Binder mutations at the surface of YecD

The target is YecD, an uncharacterized isochorismatase family protein from Escherichia coli O157:H7.

Target sequence: MLELNAKTTALVVIDLQEGILPFAGGPHTADEVVNRAGKLAAKFRASGQPVFLVRVGWSADYAEALKQPVDAPSPAKVLPENWWQHPAALGATDSDIEIIKRQWGAFYGTDLELQLRRRGIDTIVLCGISTNIGVESTARNAWELGFNLVIAEDACSAASAEQHNNSINHIYPRIARVRSVEEILNAL

Starting binder, a helical miniprotein of 63 residues: MSEEENREIRRRIEEAKTFSDDEKLDRLLELIGKGFSKMSAETQELLRKVLVEDGASSFANRF

In silico complex, binder last:
């Protein structure tokens, strides 16, 4: 049974933006993730609970990007014109709190923790793309910062179902409660 | 987005299958800029498949 305190629970949505949606390889499709996150966001807004919309991207010169030598480097590419656009189903509105990150974790180099603390938040419902990268980095940081976490598993997706399932089965249960969007919606 | 627009996008995705991974990623990012959410389910699935399954996925390591 999942119980949540509406007064201290916020929604954090990772990287549901037009440029990133096509990278939802599975197991959940981009449409499924966005529609499910949109349902969460609508419920949070209706109850006066904060909705944080996190986006990621870089300037044309990629000055903000991490550049350390690694075995699997990522190319620097020109971002498409609509890279930053929230999909319509997310229902983004002026009351949502916008966070811009330049790497995996949504806390690093942003005001996310400040905003959560100032609003008295102790519990984060987390969703987005990619399950095992930006979502997981954010989740691990949130857990170490002392936040209670709920992962909306079916509102996350990764490059593959295998990568998603590794996080859901082997990481997230150790740092969070893993639930469906329907279970979360029913808990408030 | 019209069916005609979707068909043209699908044609350009199919063409990109023969490109190097780097050129493929360039083309697919350009097409995403036309509005992924506005594409038909068929077009979205084709784009996703080529982008993620056919080797252009290293860009996803950034997020």
């Amino acid at each position: 049974m999942l119980e949540l305190n509406a007064k201290t629970t916020a929604l954090v949505v990772i990287d549901l933006q037009e440029g990133i949606l096509p990278f939802a390889g599975g197991p959940h499709t981009a449409d499924e993730v966005v529609n499910r996150a949109g349902k969460l966001a609508a419920k949070f807004r209706a109850s006066g609970q904060p909705v944080f919309l996190v986006r990621v991207g870089w300037s044309a010169d990629y000055a903000e990007a991490l550049k350390q030598p690694v075995d699997a480097p990522s190319p620097a590419k020109v971002l498409p014109e609509n890279w930053w656009q929230h999909p319509a189903a997310l229902g983004a509105t002026d009351s949502d709190i916008e966070i811009i990150k330049r790497q995996w974790g949504a806390f690093y180099g942003t005001d996310l923790e400040l905003q959560l603390r100032r609003r008295g938040i102790d519990t984060i419902v987390l969703c987005g793309i990619s399950t095992n990268i930006g979502v997981e980095s954010t989740a691990r940081n949130a857990w170490e910062l002392g936040f209670n976490l709920v992962i909306a598993e079916d509102a996350c997706s990764a490059a593959s179902a295998e990568q998603h399932n590794n996080s859901i089965n082997h990481i997230y249960p150790r740092i969070a409660r893993v639930r469906s969007v329907e279970e979360i919606l029913n808990a408030l | 987005m019209s069916e005609e627009e979707n068909r043209e996008i699908r044609r350009r995705i199919e063409e990109a299958k023969t490109f190097s991974d780097d050129e493929k990623l360039d083309r697919l990012l350009e097409l995403i800029g036309k509005g992924f959410s506005k594409m038909s389910a068929e077009t979205q699935e084709l784009l996703r498949k080529v982008l993620v399954e056919d080797g252009a996925s290293s860009f996803a390591n950034r997020f």

The site combines a nonpolar helical patch around target P22 and F23, a recess lined by target I20 and W83, and a loop running from target A72 to P80. All structures and binding outcomes here are computed, so they are plausible estimates rather than measurements.

Each mutant is compared with the reference, the best design so far, which is initially the starting binder. Residues belong to the binder unless marked as the target's.

1. I13 in helix 1 and K34 in helix 2 make no lasting target contact, while A60 in helix 4 rests on target F23. What does I13→L + K34→E + A60→Y do to binding?

Prediction: It is expected to weaken binding, so the reference stays. Y60 hydrogen-bonds to the backbone of target F23 and reaches target A159, but F36 and R48 lose hydrogen bonds to target E18 and G25, respectively. The larger ring may shift the binder, although its effect cannot be separated from the other mutations.

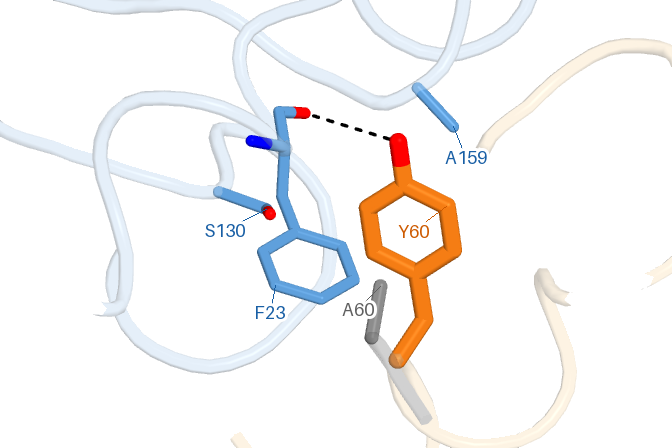
A60→Y near target F23, S130 and A159, with the old side chain gray, the new one orange and target residues blue. Only one of the repeated predictions is pictured each time, with dashes for its possible hydrogen bonds; the discussion ignores those that don't recur across predictions.

2. K34 lies outside the interface. Would you expect K34→S to destabilise the complex?

Prediction: No, modelled stability stays about the same, and the mutation is not kept. S34 also has no steady partner. Some contacts shift elsewhere, but the lysine appears dispensable.

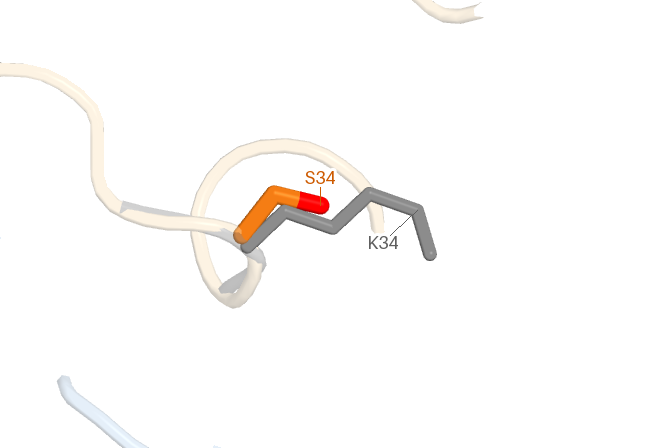
K34→S, with no target residue close enough to be drawn.

3. F36, in a loop, lies against target L21 and P22 and bonds through its backbone to target E18. R62 in helix 4 contacts target W58, Y62 and S74 and hydrogen-bonds to the target loop's backbone. Is F36→K + R62→L a gain-of-affinity change?

Prediction: No, predicted affinity falls, and the reference stands. K36 has no stable contact, and neighbouring S37 lets go of target E18. L62 still touches target W58 and S74, but its side chain cannot form hydrogen bonds. Either loss could contribute.

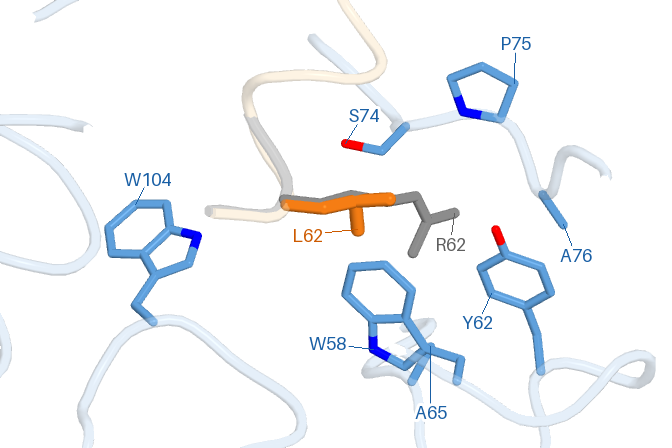
R62→L among target W58, Y62, S74 and P75.

4. F36 covers target L21 and P22, while the terminal F63 nestles among target I20, F23, V56 and W83. Is a colleague justified in thinking that F36→M + F63→W binds more poorly than the reference?

Prediction: Yes, computed binding is weaker, and the pair is dropped. M36 retains only target P22, and the loop's bonds to target E18 disappear. W63 adds target I129 but loses a backbone bond to target S130. Extra bulk in the recess apparently does not make up for these losses.

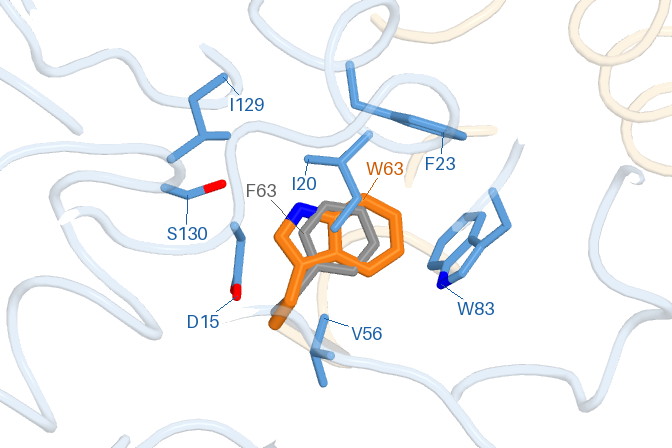
F63→W among target I20, F23, V56, W83 and I129.

5. V52 in helix 3 touches target F23, G25 and A159, and R62 spans target W58, Y62 and S74. What verdict would you give V52→P + R62→W?

Prediction: Neutral; predicted binding is flat, and the reference is unchanged. P52 loses its hold on the target, while W62 keeps the arginine's packing partners, adds target A65 and hydrogen-bonds to the backbone of target P75. Tryptophan's broad surface and hydrogen-bond donor may stand in for arginine, or may offset a cost of the proline.

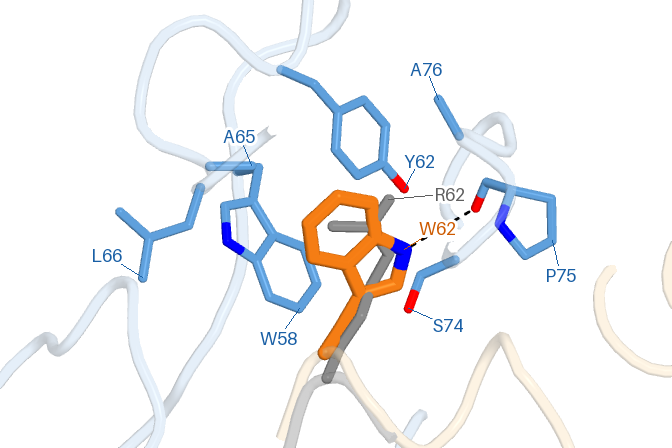
R62→W beside target W58, Y62, A65 and P75.

6. F36 sits on target L21 and P22, A60 on target F23, and R62 on target W58, Y62 and S74. What does F36→W + A60→F + R62→Q do to binding?

Prediction: It weakens modelled binding and is set aside. W36 keeps the packing but not the bond to target E18, and F60 extends to target A158 and A159. Q62 loses target Y62 and the hydrogen bonds to the target loop. The lost bonds plausibly outweigh the added aromatic surface.

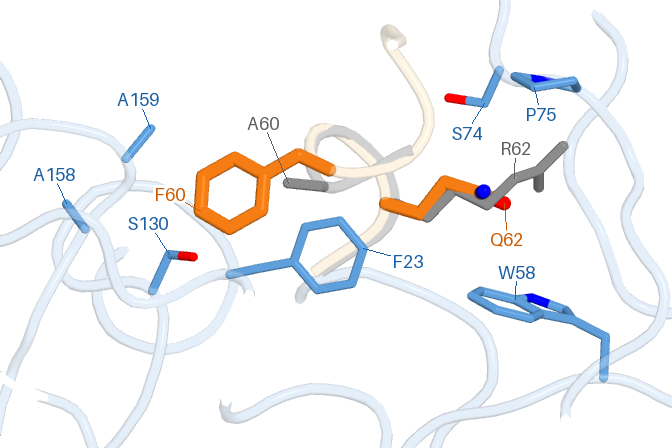
R62→Q and A60→F with target F23, W58, S74 and A159.

7. Q44 in helix 3 only grazes target D31, and S58 in helix 4 bonds through its backbone to target S74. Would you expect Q44→K + S58→D to destabilise the complex?

Prediction: No, the complex is predicted to be stabilised, and this mutant becomes the reference. K44 forms a salt bridge with target D31, while D58 keeps the backbone bond. The new charge pair is the likelier explanation, though neither mutation is tested alone.

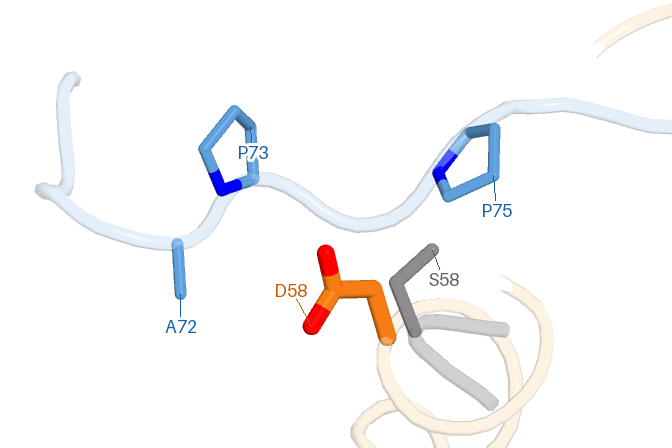
S58→D near target A72, P73 and P75.

8. A60 contacts only target F23. Is A60→Q a gain-of-affinity substitution?

Prediction: No, computed affinity is essentially unchanged, so alanine stays. Q60 hydrogen-bonds to target S130 and the backbone of target F23, and touches target A159. These bonds may merely repay the cost of taking an amide out of water.

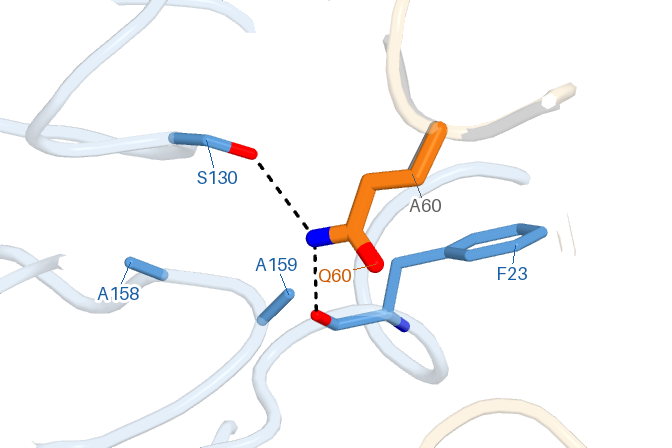
A60→Q near target F23, S130 and A159.

9. G33 in helix 2 skims target P80 and N82, A60 meets target F23, and F63 fits against target I20, F23 and W83. Is it true, as a colleague suspects, that G33→Q + A60→I + F63→V binds more poorly?

Prediction: Yes, predicted binding is far weaker, and the reference holds. Q33 gains contacts with target E81 and N82, and I60 stays on target F23, but V63 loses target F23 and W83. An underfilled recess is a likely cause, though the other mutations may share the blame.

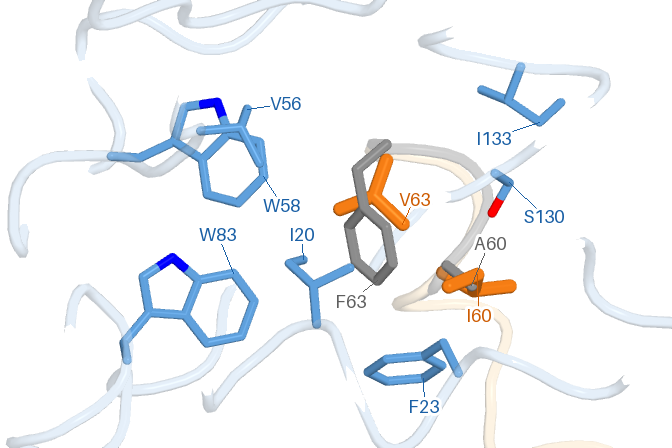
F63→V and A60→I with target I20, F23, V56 and W83.

10. F36 lies against target L21, P22 and A30, and F59 in helix 4 against target F23, P75, K77 and W83. What verdict would you give F36→K + F59→V?

Prediction: Unfavourable; expected binding drops sharply, and the pair is discarded. The binder cannot be placed reliably, so its new contacts are unknown. Removing both rings presumably takes away much of the nonpolar surface that seats it.

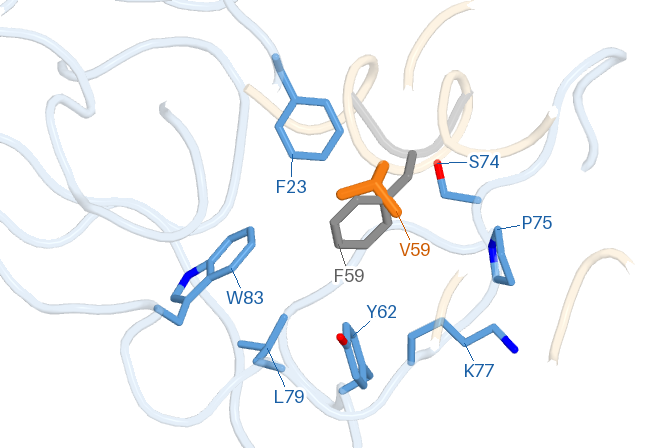
F59→V with target F23, P75, K77, L79 and W83.

11. I32 in helix 2 touches target G19 and P22 and bonds through its backbone to target N82. What does I32→T do to binding?

Prediction: Nothing notable; modelled binding holds steady, and isoleucine is retained. T32 keeps the same partners, perhaps because threonine preserves the branched shape near the backbone.

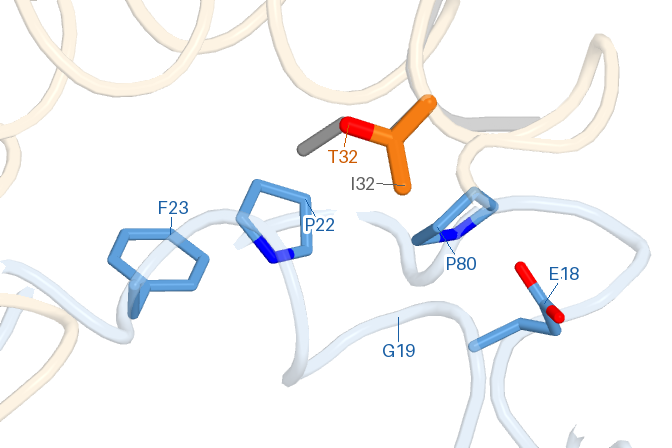
I32→T beside target G19, P22 and P80.

12. L25 in helix 2 leans on target K77, while I13 and helix 3 residue E45 have no steady target partner. Would you expect I13→L + L25→I + E45→Q to destabilise the complex?

Prediction: No, computed stability rises, and all three mutations enter the reference. I25 touches target P75 as well as K77, while L13 and Q45 remain out of contact. L28 now meets target P22 and F23, and L29 reaches target W83, although some other contacts lapse. Helix 2 may settle more snugly, and removing a negative charge could also help.

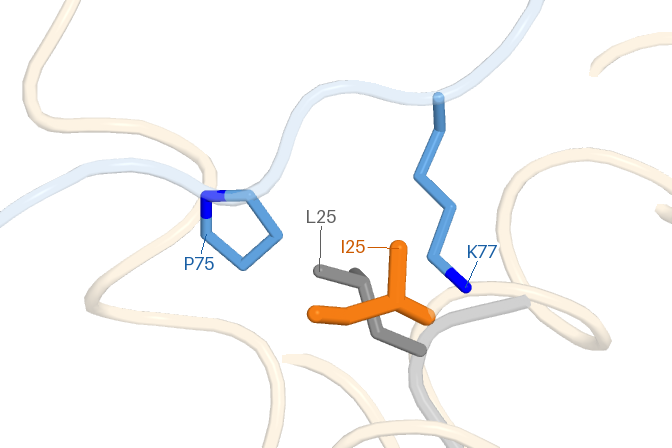
L25→I beside target P75 and K77.

13. L29 in helix 2 sits among target K77, P80 and W83. Is L29→W a gain-of-affinity substitution?

Prediction: No, it reduces predicted affinity, so leucine stays. W29 gains target F23 and L79 and a hydrogen bond to the backbone of target V78, but leaves target W83. L28 also loses target P22 and F23, suggesting that the large ring disturbs its neighbours' fit.

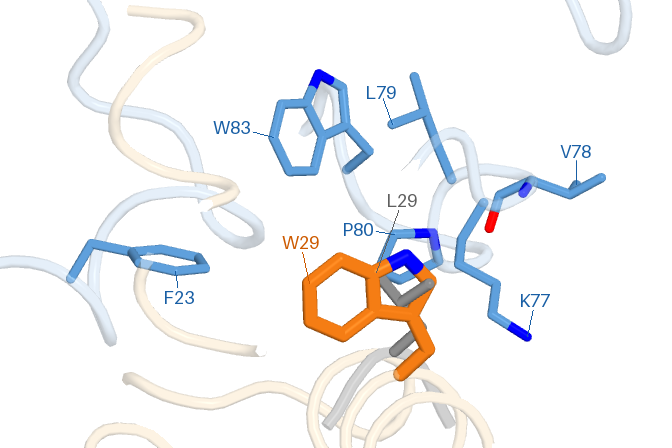
L29→W among target F23, K77, V78, P80 and W83.

14. I25 contacts target P75 and K77, and K44 pairs with target D31. A colleague thinks I25→L + K44→Q binds more poorly than the reference. Do you agree?

Prediction: Yes, modelled binding is much weaker, and both reversions are rejected. L25 keeps the same partners, but Q44 loses the salt bridge, and L28 and L29 give up the packing gained in mutant 12. This supports the value of I25 and K44 together without showing each one's share.

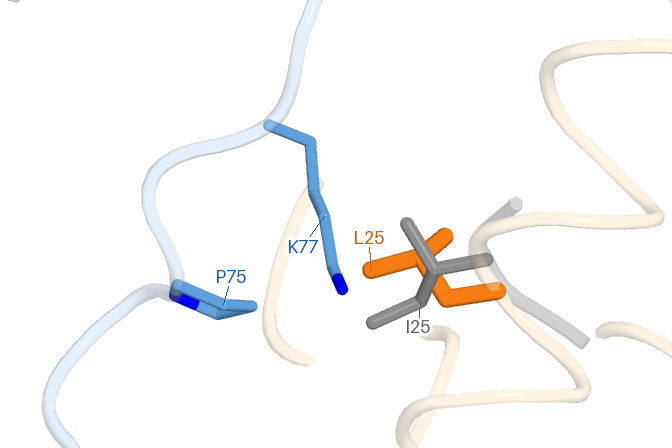
I25→L beside target P75 and K77.

15. In the current reference, D58 only brushes target P73, S74 and P75. What verdict would you give D58→K?

Prediction: Mildly favourable; predicted binding edges up, and this mutant becomes the reference. K58 rests on target P75, while N61 trades a bond to target W104 for contacts with target A72, P73 and S74. Lysine's long hydrocarbon stem probably suits the proline ring better than a short carboxylate does.

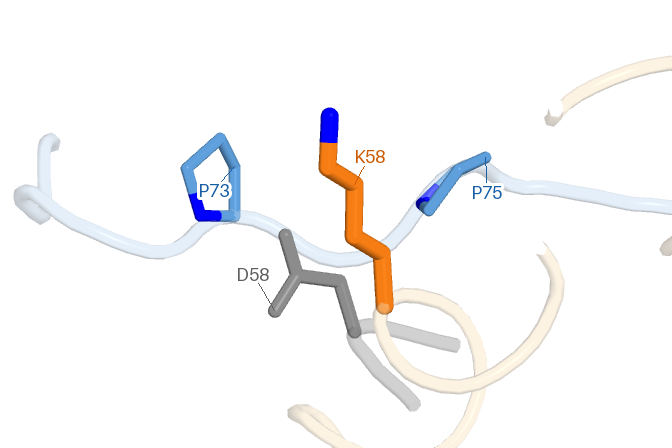
D58→K beside target P73 and P75.

16. Q45 makes no lasting target contact, and A60 rests on target F23. What does Q45→E + A60→Q do to binding?

Prediction: It weakens computed binding and is not kept. E45 stays out of contact, Q60 touches only target F23, and I25 and N61 lose some contacts with the target loop. Since A60→Q is neutral in an earlier reference, suspicion falls on the restored charge, though no direct contact explains such an effect.

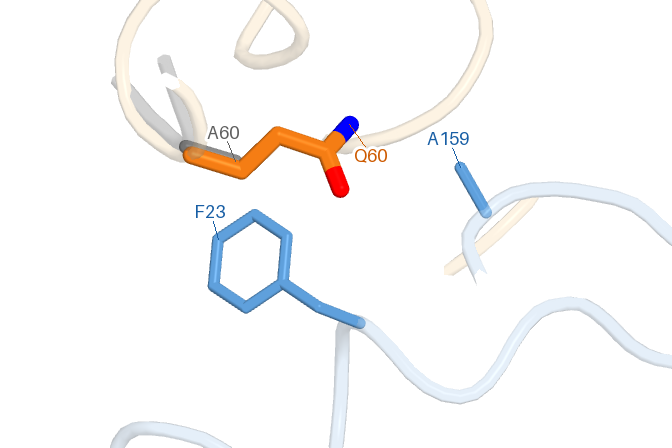
A60→Q near target F23 and A159.

17. T18 in helix 1 is off the interface, and K58 touches target P75. R62 lies against target W58, Y62, A65 and S74 and bonds to the backbone of target L66 and S74. Would you expect T18→S + K58→S + R62→Q to destabilise the complex?

Prediction: Yes, slight destabilisation is predicted, and the reference remains. S18 has no steady partner, and S58 hardly reaches the target loop. Q62 keeps only target W58 and the bond to target L66. The shorter side chains at 58 and 62 probably cover this surface less well.

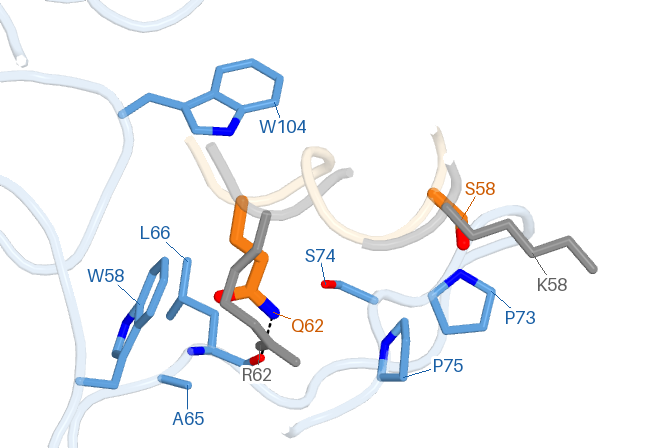
R62→Q and K58→S with target W58, L66, S74 and P75.

The best design is mutant 15, which carries I13→L + L25→I + Q44→K + E45→Q + S58→K relative to the start. It is predicted to bind far better than the starting binder, and its interface is modelled with confidence.

Final sequence: MSEEENREIRRRLEEAKTFSDDEKIDRLLELIGKGFSKMSAETKQLLRKVLVEDGASKFANRF

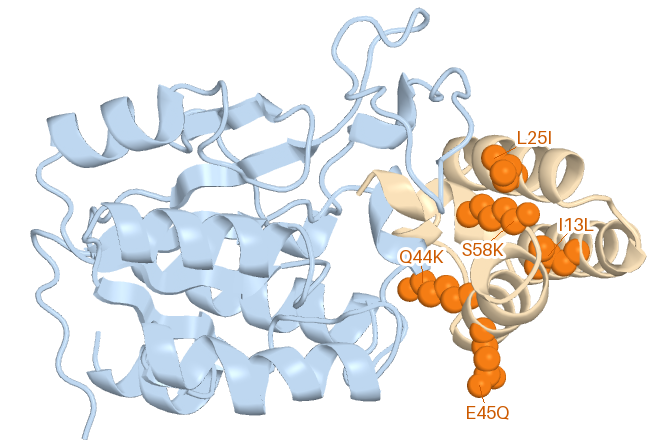
The whole final complex, with the target pale blue, the binder pale orange and side chains that differ from the start as orange spheres.

The predictions favor a binder that lays phenylalanines against YecD's nonpolar surface: F36 on target L21 and P22, F59 by target L79 and W83, and F63 among target I20, F23 and W83. Every mutant replacing one of these fares worse, though always alongside other mutations. Helix 2 does best with medium aliphatic side chains, namely I25, L28 and L29, while position 32 accepts isoleucine or threonine.

Around this core, the favored design pairs K44 with target D31, sets D22 and D26 against target K77, and hydrogen-bonds the loop at 36 and 37 to target E18. Lysine at 58 adds a little. Position 62 appears to suit a large hydrogen-bond donor, arginine or perhaps tryptophan, and neutral glutamine may be preferable to glutamate at 45.

The predictions argue against tryptophan at 29 and against shrinking the rings at 59 and 63, and they show no benefit from enlarging A60. New contacts appear to be worth little when they come at the expense of existing ones.